# Shaping a minibinder for a SnoaL-like domain-containing protein

The target is a SnoaL-like domain-containing protein from Pseudonocardiaceae.

Target sequence: MGASGDVVRQAYDVFGRGEIDQFIKLLDDSVEWNIPAELPYGGIYRSPEAVVEMMSTISNYYLTRNLEITSFDELDDLVVVRGRHFGKVTDGRDYDAGFAAFFTVHAGRIATMREYVDPGKVILVLDSLKTENAGR

Starting binder sequence: SLENVDFEELMAEIEEAREKLARIVATARELAEVNGDVAVRENPDGSYTITFGDLVLRFSLREYAEKALARRAAQ

Modelled complex:
């Protein structure tokens, strides 16, 4: 595993342990973090602070949110992670959705991340929550 | 110098990179089937361009191999 892969693995590791101050240090100051627009927290987040703020809103949609990484490929500054998120949404329904995440790493920090999710298991479940949360 | 390069190790590194690139391209092609903002193009020079919305990545195995050789020759 090369240096770019180590950065991305560390990002998943420290985020999973809730070490947000460590996580933010792994992000480039001009990071571009792309979450599918179909998700209620979707959008393009363009600073470490915006990324962390978005991440704090994710918990509003899930009772539990687990991660299994199923593949991890690094080539130069590109890191591609495939996996699934699974658990329960806030209305109690189960979800289990595959994802692919594409990272670029520059100078030991994540410069870009773009995620794609399986819409059938997550977006359909979260649509009713979008309606309930639209009055934020 | 080239005299210090272990070519068996170099060729193994290049083959591993080729396999990783193939998996990355396959993943991107899979995503392109259901995501209109994903595209994969093999360029005339053998490199790949992979597009994810406004993010555009280009990867050339030939350029990778040249860099790997240069790095090993400098050690």
């Amino acid at each position: 595993m090369g240096a770019s892969g180590d950065v991305v693995r560390q990002a998943y590791d420290v985020f999973g342990r809730g070490e947000i101050d460590q996580f933010i240090k792994l992000l480039d100051d001009s990071v571009e973090w792309n979450i599918p627009a179909e998700l209620p927290y979707g959008g393009i987040y363009r600073s470490p602070e915006a990324v962390v703020e978005m991440m704090s809103t994710i918990s509003n949609y899930y009772l539990t949110r687990n991660l299994e990484i199923t593949s991890f490929d690094e080539l130069d500054d590109l890191v591609v992670v495939r996996g699934r998120h699974f658990g329960k949404v806030t209305d109690g329904r189960d979800y289990d959705a595959g994802f692919a995440a594409f990272f670029t790493v520059h100078a030991g920090r994540i410069a870009t991340m773009r995620e794609y999710v399986d819409p059938g298991k997550v977006i359909l479940v979260l649509d009713s929550l979008k309606t309930e949360n639209a009055g934020r | 110098s080239l005299e210090n390069v272990d070519f068996e190790e170099l060729m193994a590194e290049i083959e591993e990179a080729r396999e990783k690139l193939a998996r990355i391209v396959a993943t991107a092609r899979e995503l392109a089937e259901v995501n209109g903002d994903v595209a994969v193009r093999e360029n005339p020079d053998g490199s790949y361009t992979i597009t994810f919305g406004d993010l555009v990545l280009r990867f050339s195995l030939r350029e990778y191999a040249e860099k790997a050789l240069a790095r090993r020759a400098a050690q």

All structures and outcomes here are computed rather than measured, with each effect drawn from a comparison of predicted interfaces.

## The middle of the first helix

True or false: changing the binder's Thr27 to Tyr strengthens binding to the target? False; predicted binding gets weaker. Thr27, in the first helix, rests against target Arg82. Tyrosine keeps that contact, reaches target Val80 and forms a hydrogen bond with target Ser71, so the contacts alone do not explain the decline. The starting design remains the parent, the best design so far, on which the next variant is built.

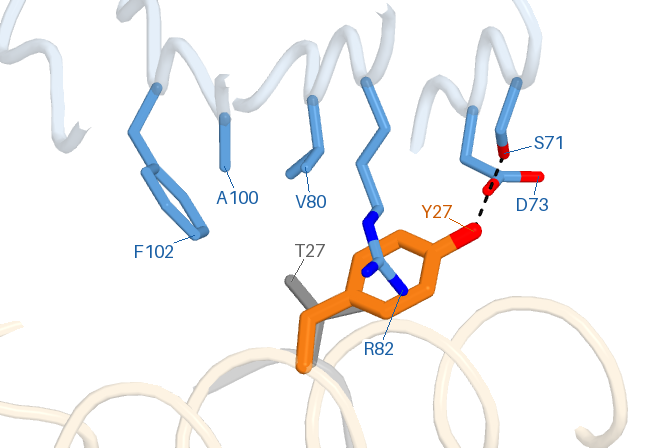
Thr27 to Tyr, with the old side chain in gray, the new one in orange and target residues, including Ser71, Val80 and Arg82, in blue. Only one of the repeated predictions is pictured each time, with dashes for its possible hydrogen bonds; the text counts only contacts that most of the models share.

Is pairing Ile24 to Val with Leu31 to Phe harmful or helpful to the complex? Harmful, the prediction says, and neither substitution is kept. Ile24 touches target Leu78 and Val80, while the shorter valine reaches only Val80. Leu31 sits against target Ala100, Phe102 and Tyr116; phenylalanine leaves Phe102 and spreads toward target Arg82, Gly98, Phe99, Val117 and Asp118. Nearby, binder Asp37 loses its salt bridge to target Arg114 and its hydrogen bond to target Tyr116. Either substitution, or both, could be responsible.

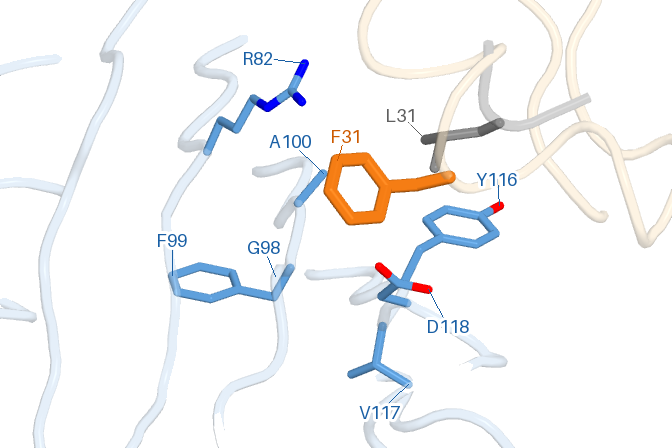
Leu31 to Phe, shown with target residues including Arg82, Phe99, Ala100 and Tyr116.

## Around the third strand and second helix

Which way does affinity for the target move with Asp54 to Trp? Predicted affinity stays about where it is, so the parent stands. In this binder loop, Asp54 forms a salt bridge with target Arg114 but also lies near the negative charge of target Glu32. Tryptophan gives up the bridge, and instead leans on Glu32 and hydrogen-bonds to it. Losing an attraction along with a repulsion may make for an even trade.

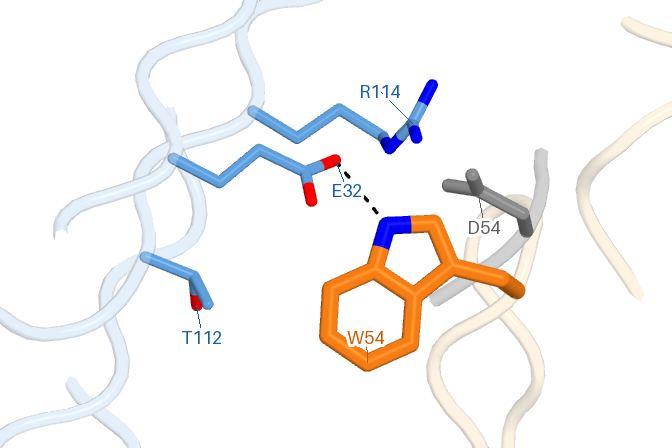
Asp54 to Trp beside target Glu32, Thr112 and Arg114.

True or false: Tyr64 to Asn tightens binding? False; modelled binding is essentially unchanged, and tyrosine stays. From the second helix, Tyr64 lies against target Leu75 and Asp76, which the smaller asparagine only grazes. The ring's contacts therefore seem to contribute little in this parent.

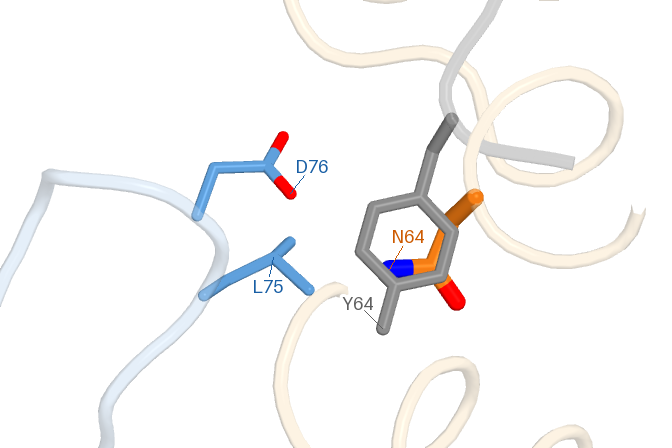
Tyr64 to Asn next to target Leu75 and Asp76.

Does Phe59 to Leu, together with Lys67 to Leu, harm or help the complex? It is predicted to help, and this variant becomes the parent. In the third strand, Phe59 touches target Leu75, whereas leucine meets target Leu78. In the second helix, Lys67 forms a salt bridge with target Asp76, while its replacement has no lasting contact with the target.

Elsewhere, binder Thr27 and Val34 gain contact with target Phe102 and Pro119, respectively. Binder Glu30 comes near the similarly charged target Asp118, and binder Asp37 loses its bridge to target Arg114. Better nonpolar packing may outweigh the electrostatic costs, but neither substitution can be credited alone.

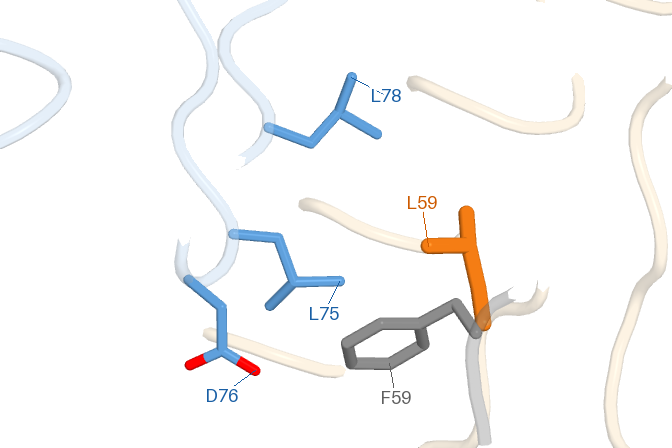
Phe59 to Leu with target Leu75, Asp76 and Leu78.

## Along the first helix and its adjoining loop

Which direction does affinity take with Leu31 to Arg? Sharply downward in the prediction, so leucine stays. Leu31 lies on the largely nonpolar patch formed by target Ala100, Phe102 and Tyr116. With arginine, the binder cannot be placed reliably, leaving no new contacts to interpret. A likely cause is the cost of burying a long, charged side chain against that patch.

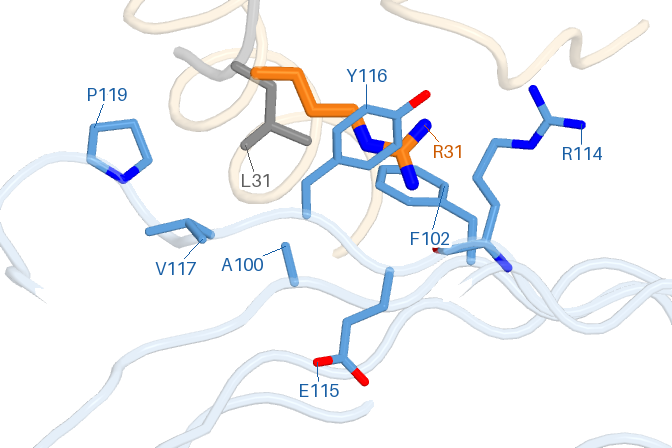
Leu31 to Arg, overlaid on the parent's pose, near target Ala100, Phe102 and Tyr116.

True or false: Ile24 to Tyr improves binding? False; predicted binding is far weaker, and the variant is dropped. In this parent, Ile24 nestles among target Asp73, Leu78 and Val80. The tyrosine variant has no dependable docking arrangement. The target's strands may leave too little room here for a long, rigid ring with a polar tip.

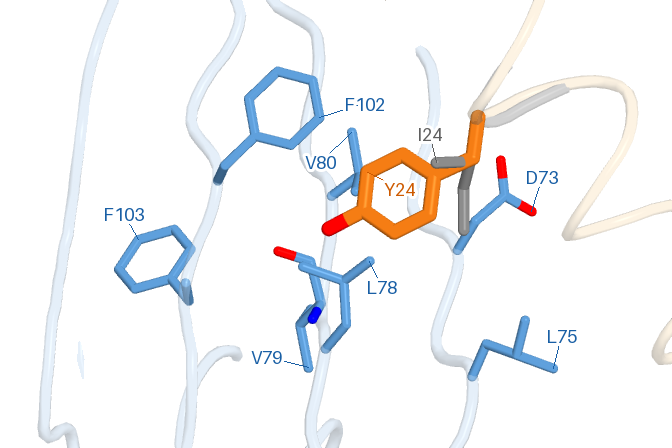
Ile24 to Tyr, laid onto the parent's pose, among target residues including Asp73, Leu78 and Val80.

Is Asn35 to Ile good or bad for the complex? Bad, as modelled, and the parent keeps asparagine. Either side chain at this loop position touches target Tyr116. With isoleucine, however, binder Asp37 loses its hydrogen bond to that tyrosine, and binder Val34 parts from target Pro119. The branched side chain may reshape the loop, at a cost not repaid by moving binder Glu30 away from target Asp118.

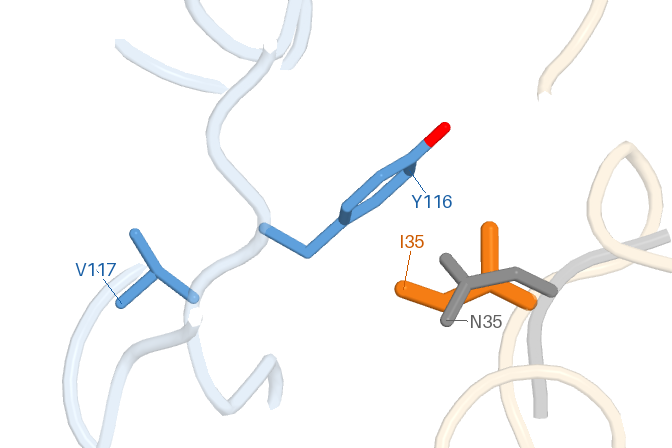
Asn35 to Ile alongside target Tyr116 and Val117.

Where does affinity go with Ala17 to Phe? Computed affinity falls steeply, so alanine is retained. Ala17, in the first helix, only brushes target Leu75, and phenylalanine makes fuller contact. Binder Lys20 and Ile24 also come against that leucine, but binder Tyr64 leaves it, and Lys20 loses its hydrogen bond to the backbone of target Glu74. The ring may disturb how the helix is seated, though these shifts do not clearly account for so large a fall.

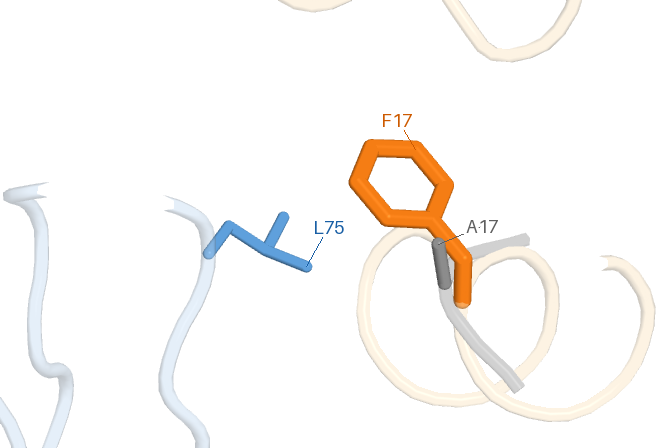
Ala17 to Phe facing target Leu75.

True or false: Arg23 to Phe strengthens binding? False; binding is expected to be much weaker, and arginine stays. Arg23 forms a salt bridge with target Asp73. Phenylalanine can lie against the aspartate but cannot complement its charge. Backbone-mediated hydrogen bonds also disappear between binder Lys20 and target Glu74, and between binder Phe52 and target Arg114. The charge pair probably helps hold the helix in position.

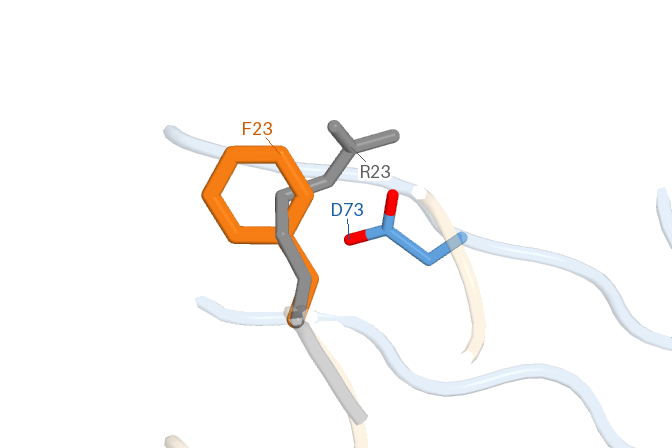
Arg23 to Phe opposite target Asp73.

Is Leu31 to Trp harmful or helpful? Very harmful to predicted binding, so the parent is unchanged. Like phenylalanine earlier, tryptophan keeps target Ala100 and Tyr116, leaves target Phe102 and extends to target Gly98, Phe99, Val117 and Asp118. Hydrogen bonds from binder Lys20 to target Glu74 and from binder Thr27 to target Arg82 are lost. Together with the arginine result, this suggests that the site suits a moderately sized nonpolar side chain, and that a wider footprint need not mean a better fit.

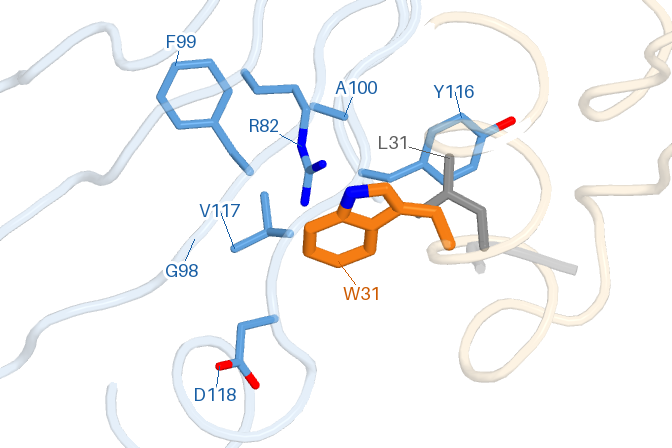
Leu31 to Trp with target residues including Gly98, Phe99, Ala100 and Tyr116.

## The binder's sheet

Which way does affinity move with Leu57 to Val? Upward, by prediction, and this variant is the new parent. Both side chains reach from the third strand to target Leu78, so the differences lie around them. Binder Phe52 now also touches that leucine, and binder Asp37 regains its salt bridge to target Arg114 and settles against target Tyr116.

In exchange, binder Ile24 leaves target Leu78, and binder Lys20 and Thr27 lose their hydrogen bonds to the target. The smaller valine may let the sheet and the nearby loop sit more snugly.

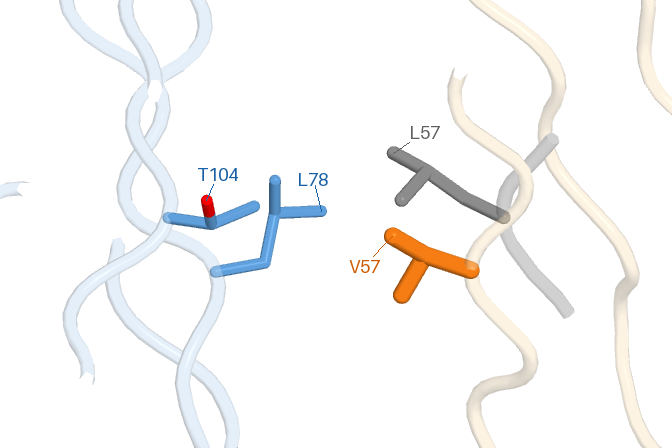
Leu57 to Val beside target Leu78 and Thr104.

True or false: Phe52 to Arg makes binding stronger? False; modelled binding weakens greatly, and phenylalanine is kept. From the second strand, Phe52 spans target Leu78, Phe102, Arg114 and Tyr116. Arginine loses the first of these and only skims the rest, while binder Asp37 no longer rests against target Tyr116. Removing a well-surrounded ring and bringing a positive charge near target Arg114 probably both count against it.

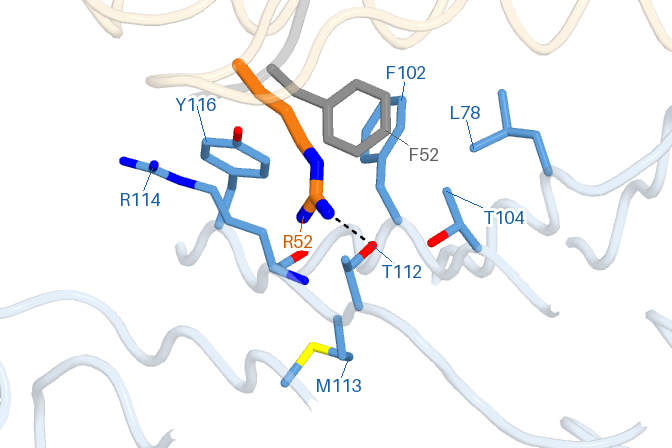
Phe52 to Arg amid target residues including Leu78, Phe102, Arg114 and Tyr116.

## Facing the target's Asp73 to Val80 stretch

Does Lys20 to Arg hurt or help the complex? It helps predicted binding, and Arg20 is carried forward in the parent. Before the substitution, Lys20 rests against target Asp73 without its earlier hydrogen bond to the backbone of target Glu74. Arginine keeps the contact and restores that bond. Its longer side chain carries the same charge on a broad, flat group of hydrogen-bond donors, which may make both residues easier to reach at once.

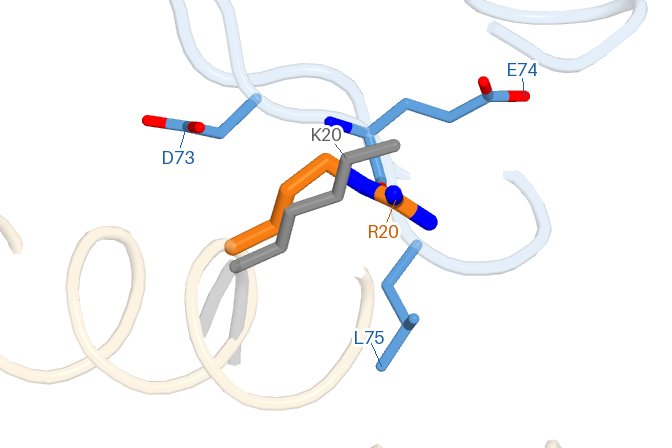
Lys20 to Arg with target Asp73, Glu74 and Leu75.

In which direction does affinity move when Ile24 to Tyr is combined with Leu55 to Glu? Far downward, as computed, and neither is retained. In the parent, Ile24 touches target Asp73 and Val80, and Leu55, in the third strand, touches target Thr112. The variant's position on the target is too uncertain for its contacts to be read. Tyr24 alone has a similar effect in an earlier parent and could explain this result, leaving the role of Glu55 unknown.

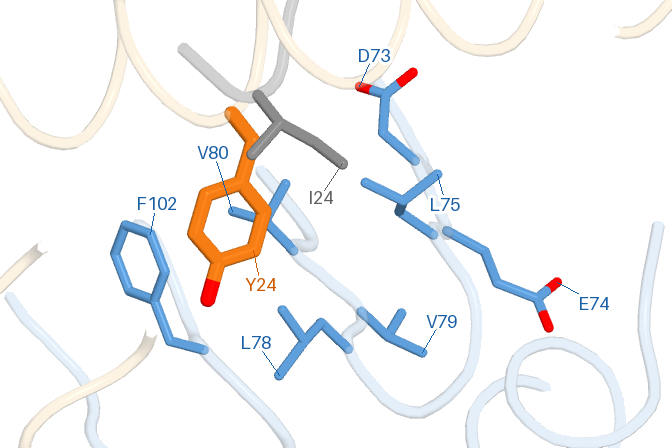
Ile24 to Tyr, superimposed on the parent's pose, near target Asp73, Leu78 and Val80.

True or false: Val57 to Met strengthens binding? False; predicted binding weakens, so valine stays. Methionine keeps valine's contact with target Leu78 and extends to target Thr104, but binder Thr27 loses touch with target Val80. Since valine fares better than both leucine and methionine, a compact side chain seems to suit this position.

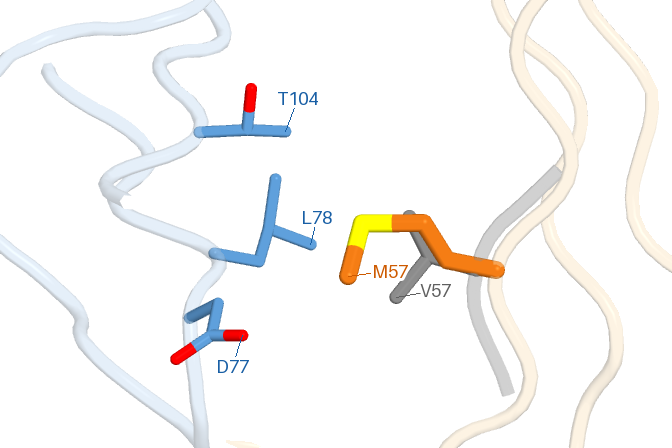
Val57 to Met next to target Asp77, Leu78 and Thr104.

Is Tyr64 to Trp harmful or helpful to the complex? Neither; it is roughly neutral in the prediction, and the parent keeps tyrosine. Each ring lies against target Leu75, and the larger one finds no additional partner. Asparagine also makes little difference here, so the position appears tolerant.

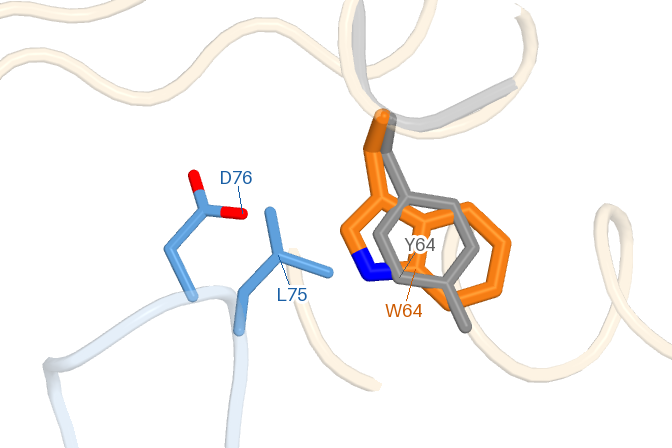
Tyr64 to Trp beside target Leu75 and Asp76.

## The interface as a whole

The best design overall carries Lys20 to Arg, Leu57 to Val, Phe59 to Leu and Lys67 to Leu. Its predicted binding is far better than that of the starting design, and its interface is modelled with confidence.

Final binder sequence: SLENVDFEELMAEIEEARERLARIVATARELAEVNGDVAVRENPDGSYTITFGDLVVRLSLREYAELALARRAAQ

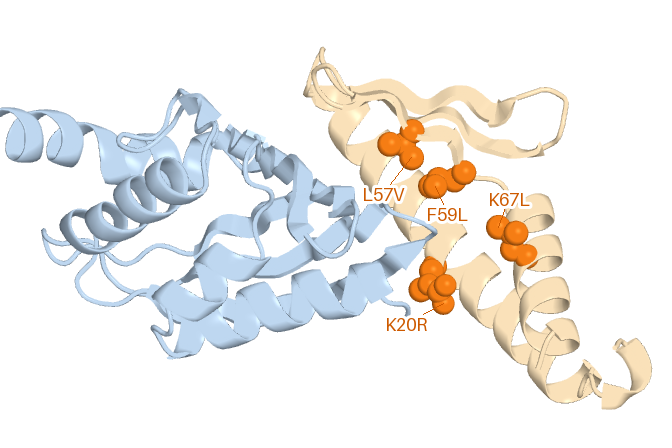
The whole final complex, with the target in pale blue, the binder in pale orange and the side chains that differ from the start as orange spheres.

What does this target want from a binder? The predictions favor a closely fitted nonpolar center against the target's strands. Binder Ile24 covers target Val80, binder Leu31 meets target Ala100, Phe102 and Tyr116, and binder Phe52 stretches from target Leu78 to Tyr116. Among the residues tried, medium-sized aliphatic ones do best at binder positions 24 and 31, an aromatic ring at 52 and compact valine at 57. Binder Leu59, which touches target Leu75 in the final complex, and Leu67 are supported only as a pair.

Around that center, the predictions favor matched polar groups. Binder Arg20 and Arg23 engage the target's Glu74 backbone and Asp73. Binder Glu30 and Asp37 pair with target Arg82 and Arg114, respectively, although no variant tests those acids directly. Small polar residues fare better than the replacements tried at binder positions 27 and 35, while 54 and 64 tolerate change.

The predictions argue against putting a positive charge at binder position 31 or 52, swapping the charge at 23 for a nonpolar ring, and adding aromatic bulk at 17, 24, 27 or 31. On this surface, a larger side chain often touches more of the target and still lowers predicted affinity.